# Designing a minibinder against the USG-1 protein homolog

A phenylalanine, one of an adjacent pair in a loop, marks this site on the USG-1 protein homolog (usg) of Azotobacter vinelandii. The binder is a helical protein of 97 residues.

Target sequence: MSPAIDIAIVGATGTVGAAIVEILEERDFPVGQLHLLASPASAGKSVSFKGRNLRVKSIEAFDFAQVRLVFFAAGQAVTRQYASQARAAGCMLVDLSGALPLQQAPRVVAEVNPQVLEKLEAPCQVTSPASQVVALALALAPLRPLVRWRHLGVTACLPVSSLGREGVAELARQTTELLNGRPPKPRFFDRQIAFNLLGRVGDSDTAGHTGLERRLVEESRQVLDAPELKISVTCLMAPVFFGDSLSLAVQASQAIDPSAVRAALERAPGLELIEPDDCPTVIGDAVGQDVAYVGRVRTGVDDACELDLWIASDNVRKGSALNAVQLAELLIKQGR

Starting binder: SEDQVMELFYRALRIWFIAFRLMRQGDKEGAIKKLEEAKKIFEEIKRLNPDDPEIKELVKKIDELIEEVKRGDPNALEKVEELLTELFRILYELEES

Backbone model:
Amino acid sequence: MSPAIDIAIVGATGTVGAAIVEILEERDFPVGQLHLLASPASAGKSVSFKGRNLRVKSIEAFDFAQVRLVFFAAGQAVTRQYASQARAAGCMLVDLSGALPLQQAPRVVAEVNPQVLEKLEAPCQVTSPASQVVALALALAPLRPLVRWRHLGVTACLPVSSLGREGVAELARQTTELLNGRPPKPRFFDRQIAFNLLGRVGDSDTAGHTGLERRLVEESRQVLDAPELKISVTCLMAPVFFGDSLSLAVQASQAIDPSAVRAALERAPGLELIEPDDCPTVIGDAVGQDVAYVGRVRTGVDDACELDLWIASDNVRKGSALNAVQLAELLIKQGR
Amino acid sequence: SEDQVMELFYRALRIWFIAFRLMRQGDKEGAIKKLEEAKKIFEEIKRLNPDDPEIKELVKKIDELIEEVKRGDPNALEKVEELLTELFRILYELEES
């Protein structure tokens, strides 16, 4: 039985932050005092936790010496602004934003590379990686021992919730506008997202890659312990509210045995392999679940050295809040 | 405030999709739990908009749906789908106001 620890959740009013509160309760995490933090505009809201009503506080006045563990579930700017202060107060940090450098706060997926946590110097800093990296790592890590990989191709179909509530609001509004025969007026996106696909998420650099695409490359290499792996990523915005959908293409040096792949996927923690004649969907399978779903496992049309597969995963729960709580559970189990 | 109402609405929308999946899977108890969570959020939206007849009617329809699910009404799944359309309409009007 682990002793109770005092916790702060930064970004507690957002979708991911609220999911962290819910999961802490569901899993009976040994929570001492729970401090819910947000911007001054969101302060004062009430959140239920274990039958108690907790008031959301402004992060600006918060003294991090009061807590042992901090979840950063807000944007990168917030993590950059407050992480040093929390670390100086001796807090363990679980960042979900990706703002902290890879060497300072390594990316960890609980079922994939938990041993990384054992090597961290106190006070520990760890990052729950991008939700798409959580999903792909759960599916690909079990396959790493089977063959030598040369290349990984990723097409990630992101839900509008990955951009926060403004993205969700705009998809809902544009959908309603179009169904009521009114012209959509983009306010958050620069164009119509309803009934459309946007082949880029965020601004491109001079080489044509977005920050998120570069993040997925860097984080996937670290989580899979594959620093030489060549990775191609396209992130697109799909007109979907919740859930990541990924197309993965693995190119290996040797012919891939699909039976061995399916056997490895069936045993993989945090993952569910869908029936061979089916395909997982975010709404039908993944949203609200503690596992990522994989299907459409097959070799290439003309290449026995290629493996193609499809993933559906909850970007809010398994891809974000749940992995972050699992990292915290591992840290306290190790006496950290 | 309008920002508070919109935030509550988007949290409820996610819970609604989860409830829908649970109903399709035949998980009656799980679906009821999620619908009760959504109802609590819409009661808060109603408190913030006490004179809005569409929000008031929506909360009433959610109560009716919960009772239909408890009774095992075969039409409950279709009603969840119809209420989703209503949720989008209400969201649209709140953003336009």

All structures and outcomes here come from computational predictions assessed at the interface, and none is measured. Each mutant carries replacements in the binder and is compared with the baseline, the best design so far.

## Helices 1 and 2

Can you tell whether Arg11→Tyr/Leu22→Lys/Glu37→Arg improves or worsens predicted binding?

Prediction: Neither; it looks neutral. Neither the start nor this mutant can be placed reliably on the target, so there are no contacts to interpret. The start remains the baseline.

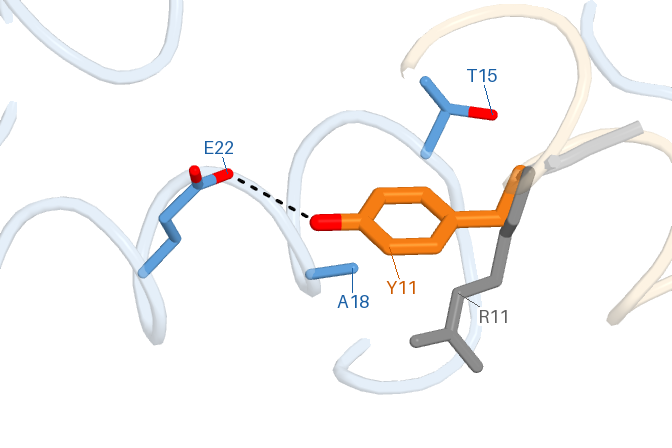
Binder Arg11→Tyr is shown with the old side chain in gray, the new one in orange, and target Thr15, Ala18 and Glu22 in blue. Dashes in these pictures mark polar contacts in a single prediction; the discussion ignores those that don't recur across predictions.

## Helices 4 and 1

Does Leu83→Phe/Arg89→Glu/Glu95→Met confer improved recognition of the target?

Prediction: No, modelled recognition worsens. These helix 4 replacements leave the binder's placement uncertain, so contacts cannot explain the decline. The baseline stays.

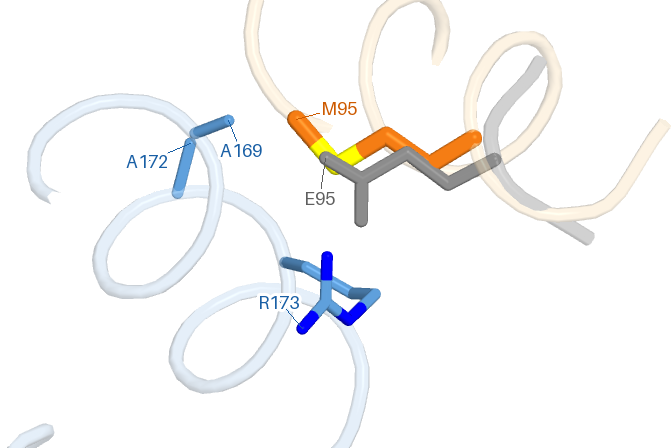
Binder Glu95→Met is shown with target Ala169, Ala172 and Arg173.

Does Arg21→Lys/Arg89→Glu/Glu95→Met weaken the computed interaction?

Prediction: Yes, it probably does, and the mutant is set aside. It shares two replacements with the previous mutant, but with no dependable complex, none can be singled out.

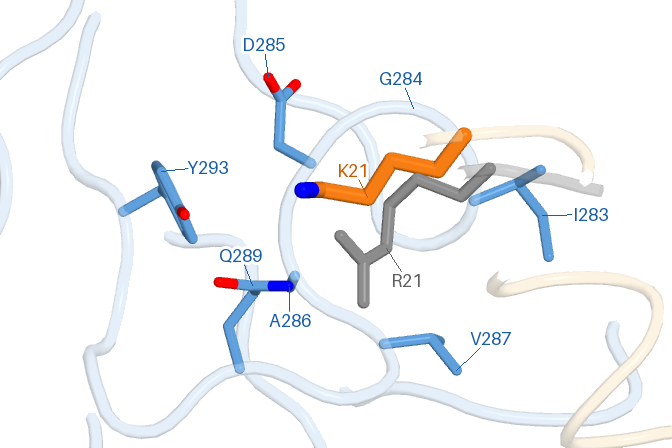
Binder Arg21→Lys is shown with target residues including Gly284, Asp285, Val287 and Gln289.

Is Met6→Leu/Thr85→Ile/Arg89→Glu/Glu95→Gln expected to lose or gain affinity?

Prediction: It gains a great deal of predicted affinity and becomes the baseline. The binder now takes a defined position on the target. Its Leu6 grazes target Arg165, Glu166 and Ala169, and its Gln95 brushes target Ala169 and Arg173. Binder Ile85 and Glu89 make no lasting contact. Such light touches do not explain the gain, which belongs to the set as a whole.

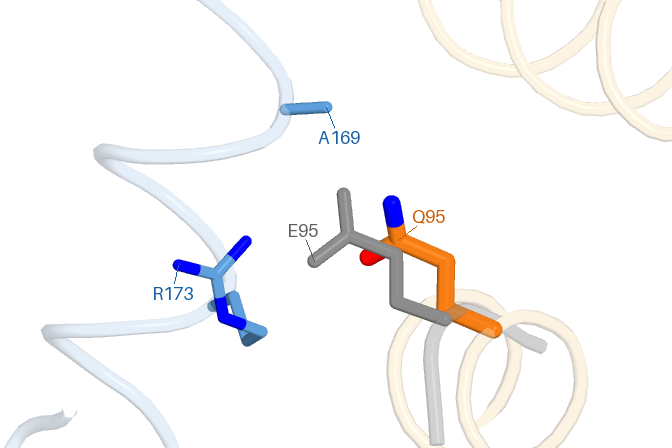
Binder Glu95→Gln is shown with target Ala169 and Arg173.

Does Leu6→Met/Ile85→Trp improve or worsen modelled binding?

Prediction: It worsens it greatly, and the baseline stays. Binder Trp85 reaches target Leu179, which isoleucine does not, while Met6 loses leucine's faint contacts. Elsewhere, binder Phe9 leaves target Val168 and Ala172, and binder Tyr10 trades target Thr15 for Ala169. This suggests a shift of helix 1 that the new contacts fail to offset.

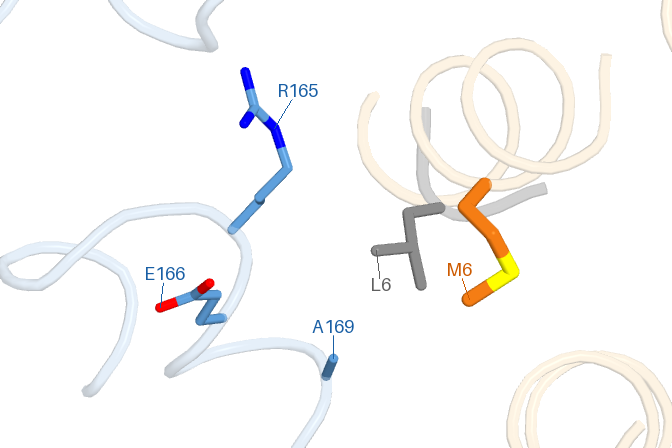
Binder Leu6→Met is shown with target Arg165, Glu166 and Ala169.

## A loop of the binder

Does Asn49→Asp/Asp51→Ser improve recognition of the target?

Prediction: No, computed recognition is far worse, and the pair is dropped. Neither position holds a target contact before or after. Yet binder Phe9 again leaves target Val168 and Ala172, and binder Glu7 leaves target Arg165. The effect appears indirect, perhaps passing through the way the loop positions the helices.

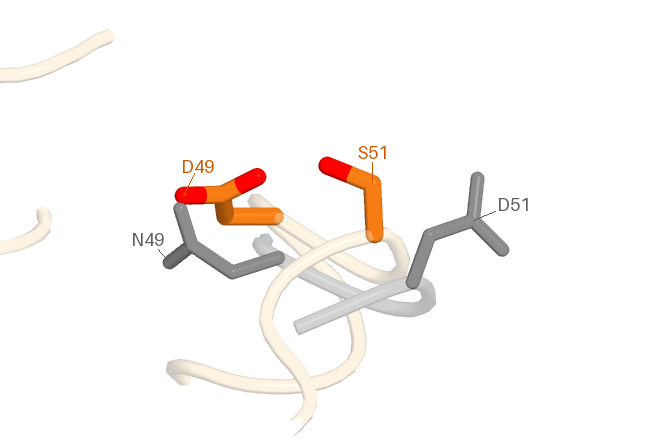
Binder Asn49→Asp/Asp51→Ser is shown with the old binder overlaid on the new pose and no target residue near enough to draw.

## Side chains along helices 1 and 4

Does Ile18→Tyr/Tyr92→Ser weaken the predicted interaction?

Prediction: Yes, severely, so the baseline is kept. Binder Ile18 normally rests against target Val287 and Gly288. Binder Tyr92 lies along target Arg173, Thr176, Glu177 and Arg182, hydrogen bonding to the last. The mutant has no reliable placement at all. Serine is probably too short to span that surface, and tyrosine may crowd the target loop, but the two effects cannot be separated.

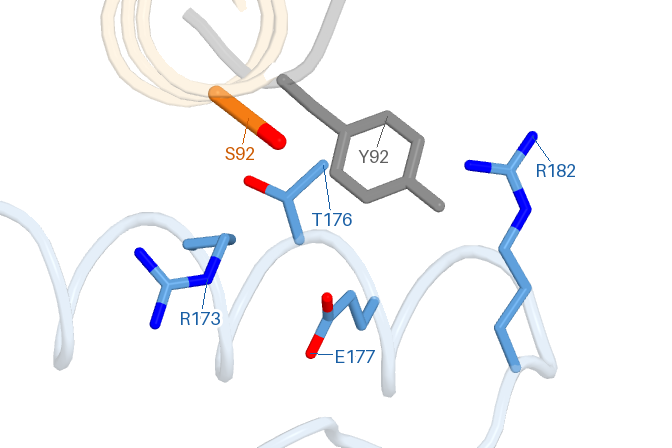
Binder Tyr92→Ser is shown with target Arg173, Thr176, Glu177 and Arg182.

Does Glu7→Met/Leu91→Phe lose or gain computed affinity relative to the baseline?

Prediction: It gains computed affinity and becomes the baseline. Binder Met7 keeps glutamate's contact with target Arg165 and adds Thr15. Binder Phe91 sits against target Ala169, as leucine does. A flexible nonpolar chain may suit the threonine methyl and the arginine's hydrocarbon stem, while a ring may cover alanine more fully. Either could supply the gain.

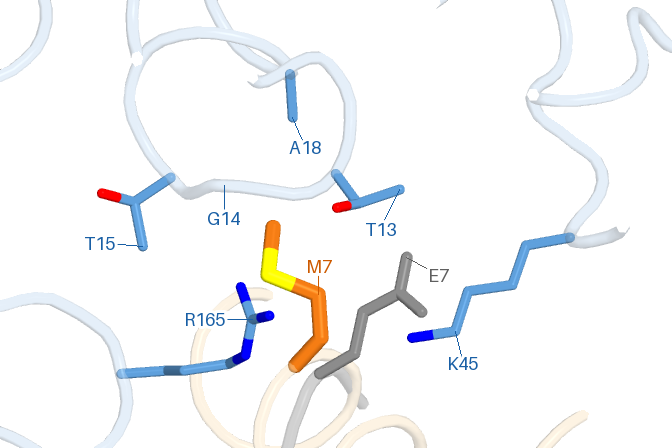
Binder Glu7→Met is shown with target residues including Thr15, Lys45 and Arg165.

Can you tell whether Arg14→Tyr/Phe17→Trp/Arg21→Ser improves or worsens predicted binding?

Prediction: It worsens it sharply and is discarded. In the baseline, binder Arg14 leans on target Phe242 and forms a salt bridge with Asp314. Binder Phe17 nestles against target Phe241, Phe242 and Ile283. Binder Arg21 meets target Gly284, Asp285 and Gln289 and hydrogen bonds to the Val287 backbone. The mutant no longer docks convincingly, plausibly because it removes long, charged anchors while enlarging a ring that already fits.

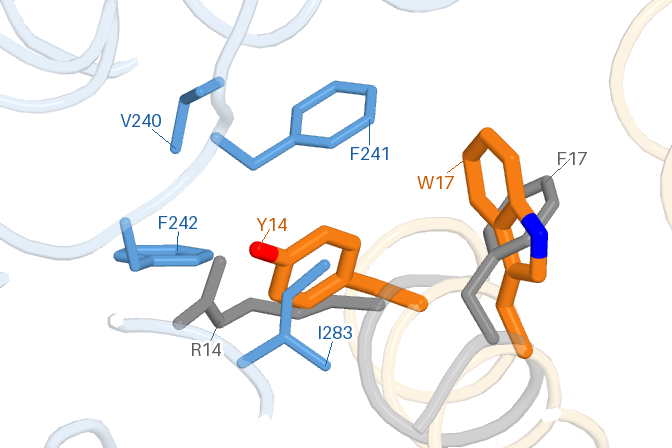
Binder Arg14→Tyr/Phe17→Trp is shown with target Val240, Phe241, Phe242 and Ile283, the old binder overlaid on the new pose.

Does Leu6→Met/Ile85→Trp confer improved recognition on the present baseline?

Prediction: No; modelled recognition is about the same, and the baseline stays. Binder Leu6 contacts target Arg165, whereas Met6 also reaches Glu166 and Ala169. Binder Trp85 again finds target Leu179, and binder Glu89 gains a hydrogen bond to target Asn180. These additions bring no clear benefit. The same pair is very costly earlier, so its effect evidently depends on the surrounding sequence.

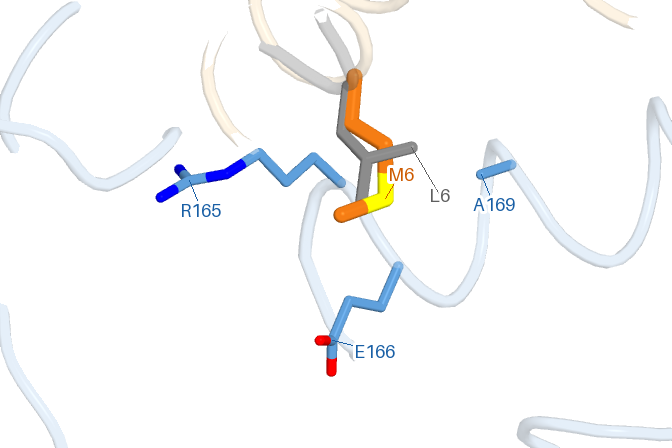
Binder Leu6→Met is shown with target Arg165, Glu166 and Ala169.

Does Val5→Leu/Leu6→Met/Asp52→Asn weaken the modelled interaction?

Prediction: No, it is expected to tighten, and this mutant becomes the baseline. Binder Met6 again extends the contact from target Arg165 to Glu166 and Ala169. Binder positions 5 and 52 stay off the target before and after. Methionine's reach may help, but earlier mutants carrying this replacement do not improve, so Leu5 or Asn52 may contribute indirectly.

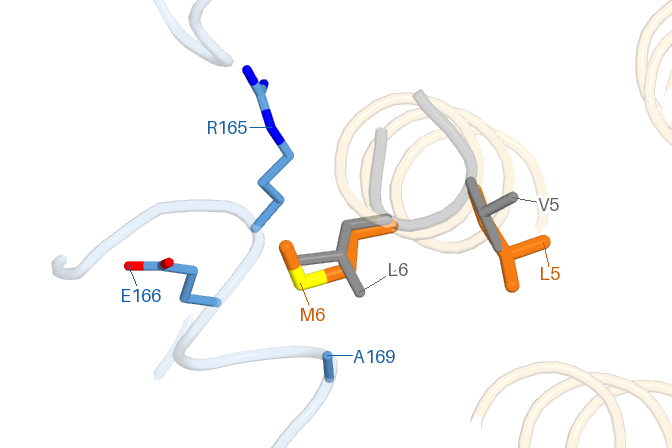
Binder Val5→Leu/Leu6→Met is shown with target Arg165, Glu166 and Ala169.

Is Ala12→Phe predicted to lose or gain affinity?

Prediction: Neither gain nor loss is expected, and alanine stays. Neither side chain engages the target, which may be why the extra bulk matters little. Elsewhere, binder Tyr92 gains packing against target Arg182, while binder Phe88 loses it against target Ala172.

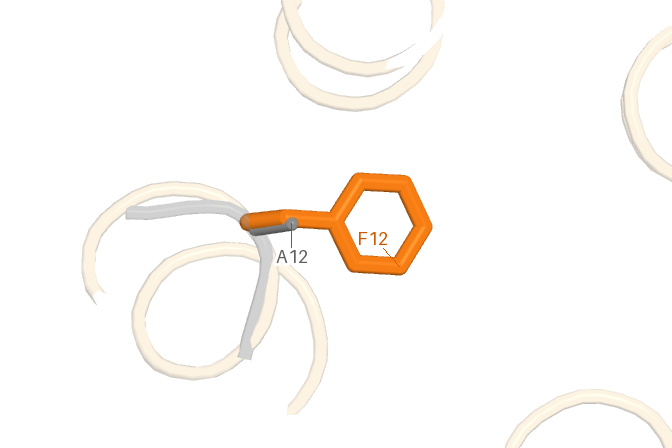
Binder Ala12→Phe is shown with no target residue near enough to draw.

## Toward the binder's two termini

Does Gln4→Glu/Asp51→Ser improve or worsen computed binding?

Prediction: Neither; it looks neutral and is not kept. Binder Glu4 loses glutamine's slight touch on target Lys45, and position 51 remains out of contact. New contacts elsewhere, including binder Phe20 against target Ile283, bring no evident benefit. Tolerance of Ser51 here hints that Asn49→Asp drives the earlier loop mutant's decline, though the baselines differ.

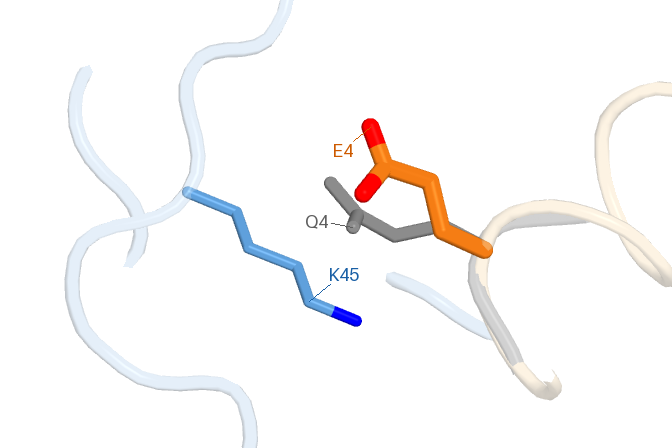
Binder Gln4→Glu is shown with target Lys45.

Does Gln4→Glu/Gln95→Met confer improved recognition of the target?

Prediction: Yes, predicted recognition improves slightly, making this the baseline. Binder Glu4 again gives up target Lys45. Binder Met95 only skims target Arg173, whereas glutamine also brushes Ala169. These contacts do not account for the small gain.

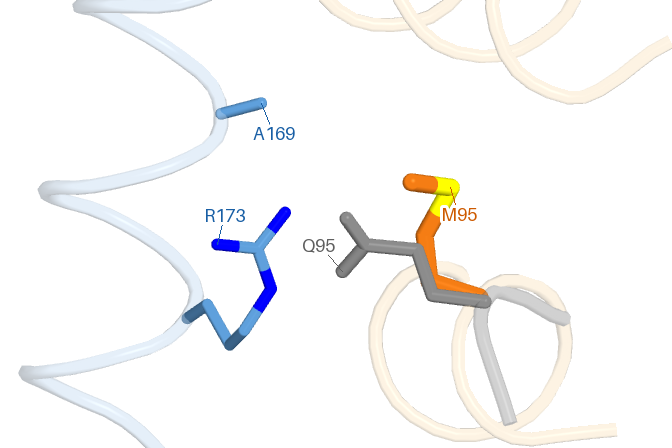
Binder Gln95→Met is shown with target Ala169 and Arg173.

## Binder positions 11 and 91

Does Arg11→Tyr alone weaken the computed interaction?

Prediction: No, it is essentially unaffected, and arginine stays. Binder Arg11 has no persistent partner on the target, and Tyr11 only just reaches target Ala18 and Glu22. The position seems too peripheral to matter much.

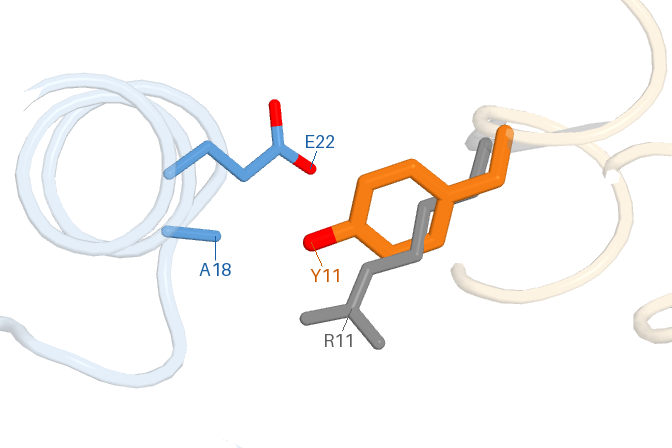
Binder Arg11→Tyr is shown with target Ala18 and Glu22.

Does Arg11→Val/Phe91→Gly lose or gain modelled affinity relative to the baseline?

Prediction: It loses modelled affinity and is not kept. Binder Val11, like arginine, stays clear of the target. Binder Phe91 covers target Ala169 and Ala172, and glycine gives up both, although binder Met95 now settles against Ala169. The missing ring is the likelier cause, and glycine may also loosen the helix, but neither replacement is tested alone.

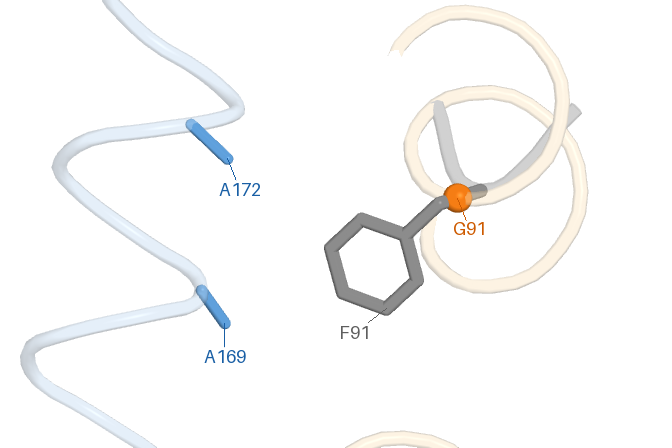
Binder Phe91→Gly is shown with target Ala169 and Ala172.

## The whole interface

The best design is the baseline reached with Gln4→Glu/Gln95→Met, predicted to bind far better than the start. Altogether it carries Gln4→Glu/Val5→Leu/Glu7→Met/Thr85→Ile/Arg89→Glu/Leu91→Phe/Glu95→Met, with the original Met6 restored.

Final binder: SEDELMMLFYRALRIWFIAFRLMRQGDKEGAIKKLEEAKKIFEEIKRLNPDNPEIKELVKKIDELIEEVKRGDPNALEKVEELLIELFEIFYELMES

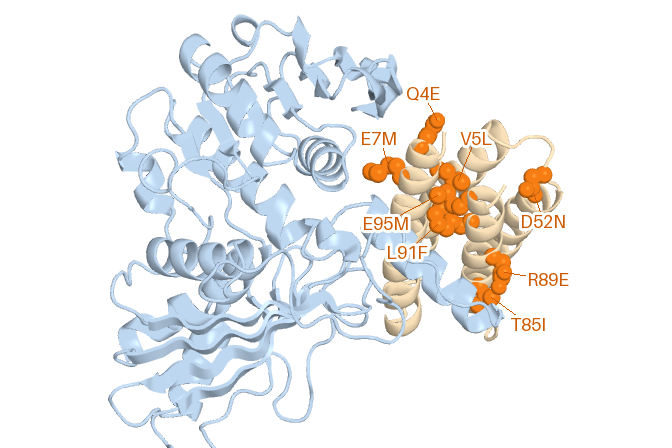
The final complex shows the target in pale blue and the binder in pale orange, with side chains that differ from the start as orange spheres.

The predictions favor a hydrophobic face on binder helices 1 and 4. Binder Tyr10, Leu13, Phe17 and Phe88 gather around the target's Phe241 and Phe242 pair, while the rings of binder Phe9 and Phe91 cover the patch formed by target Val168, Ala169 and Ala172. Flexible methionines at binder positions 6 and 7 lie against target Arg165, and binder Ile18 meets target Val287 and Gly288.

They also favor keeping the polar anchors: binder Asp3 for target Lys45 and Arg165, binder Arg14 for target Asp314, binder Arg21 for the target Val287 backbone, and binder Tyr92 for target Arg182. Binder Glu96 pairs with target Arg187, though it sits near the like charge of target Glu177. These preferences rest on modelled contacts and combined replacements, so each residue's share is uncertain.

The predictions argue against combinations that shrink binder Phe91 or Tyr92, or that exchange Arg14 and Arg21 while enlarging Phe17. They also suggest caution with the loop around binder Asn49, and show no reward for added aromatic bulk at binder positions 11, 12 or 85.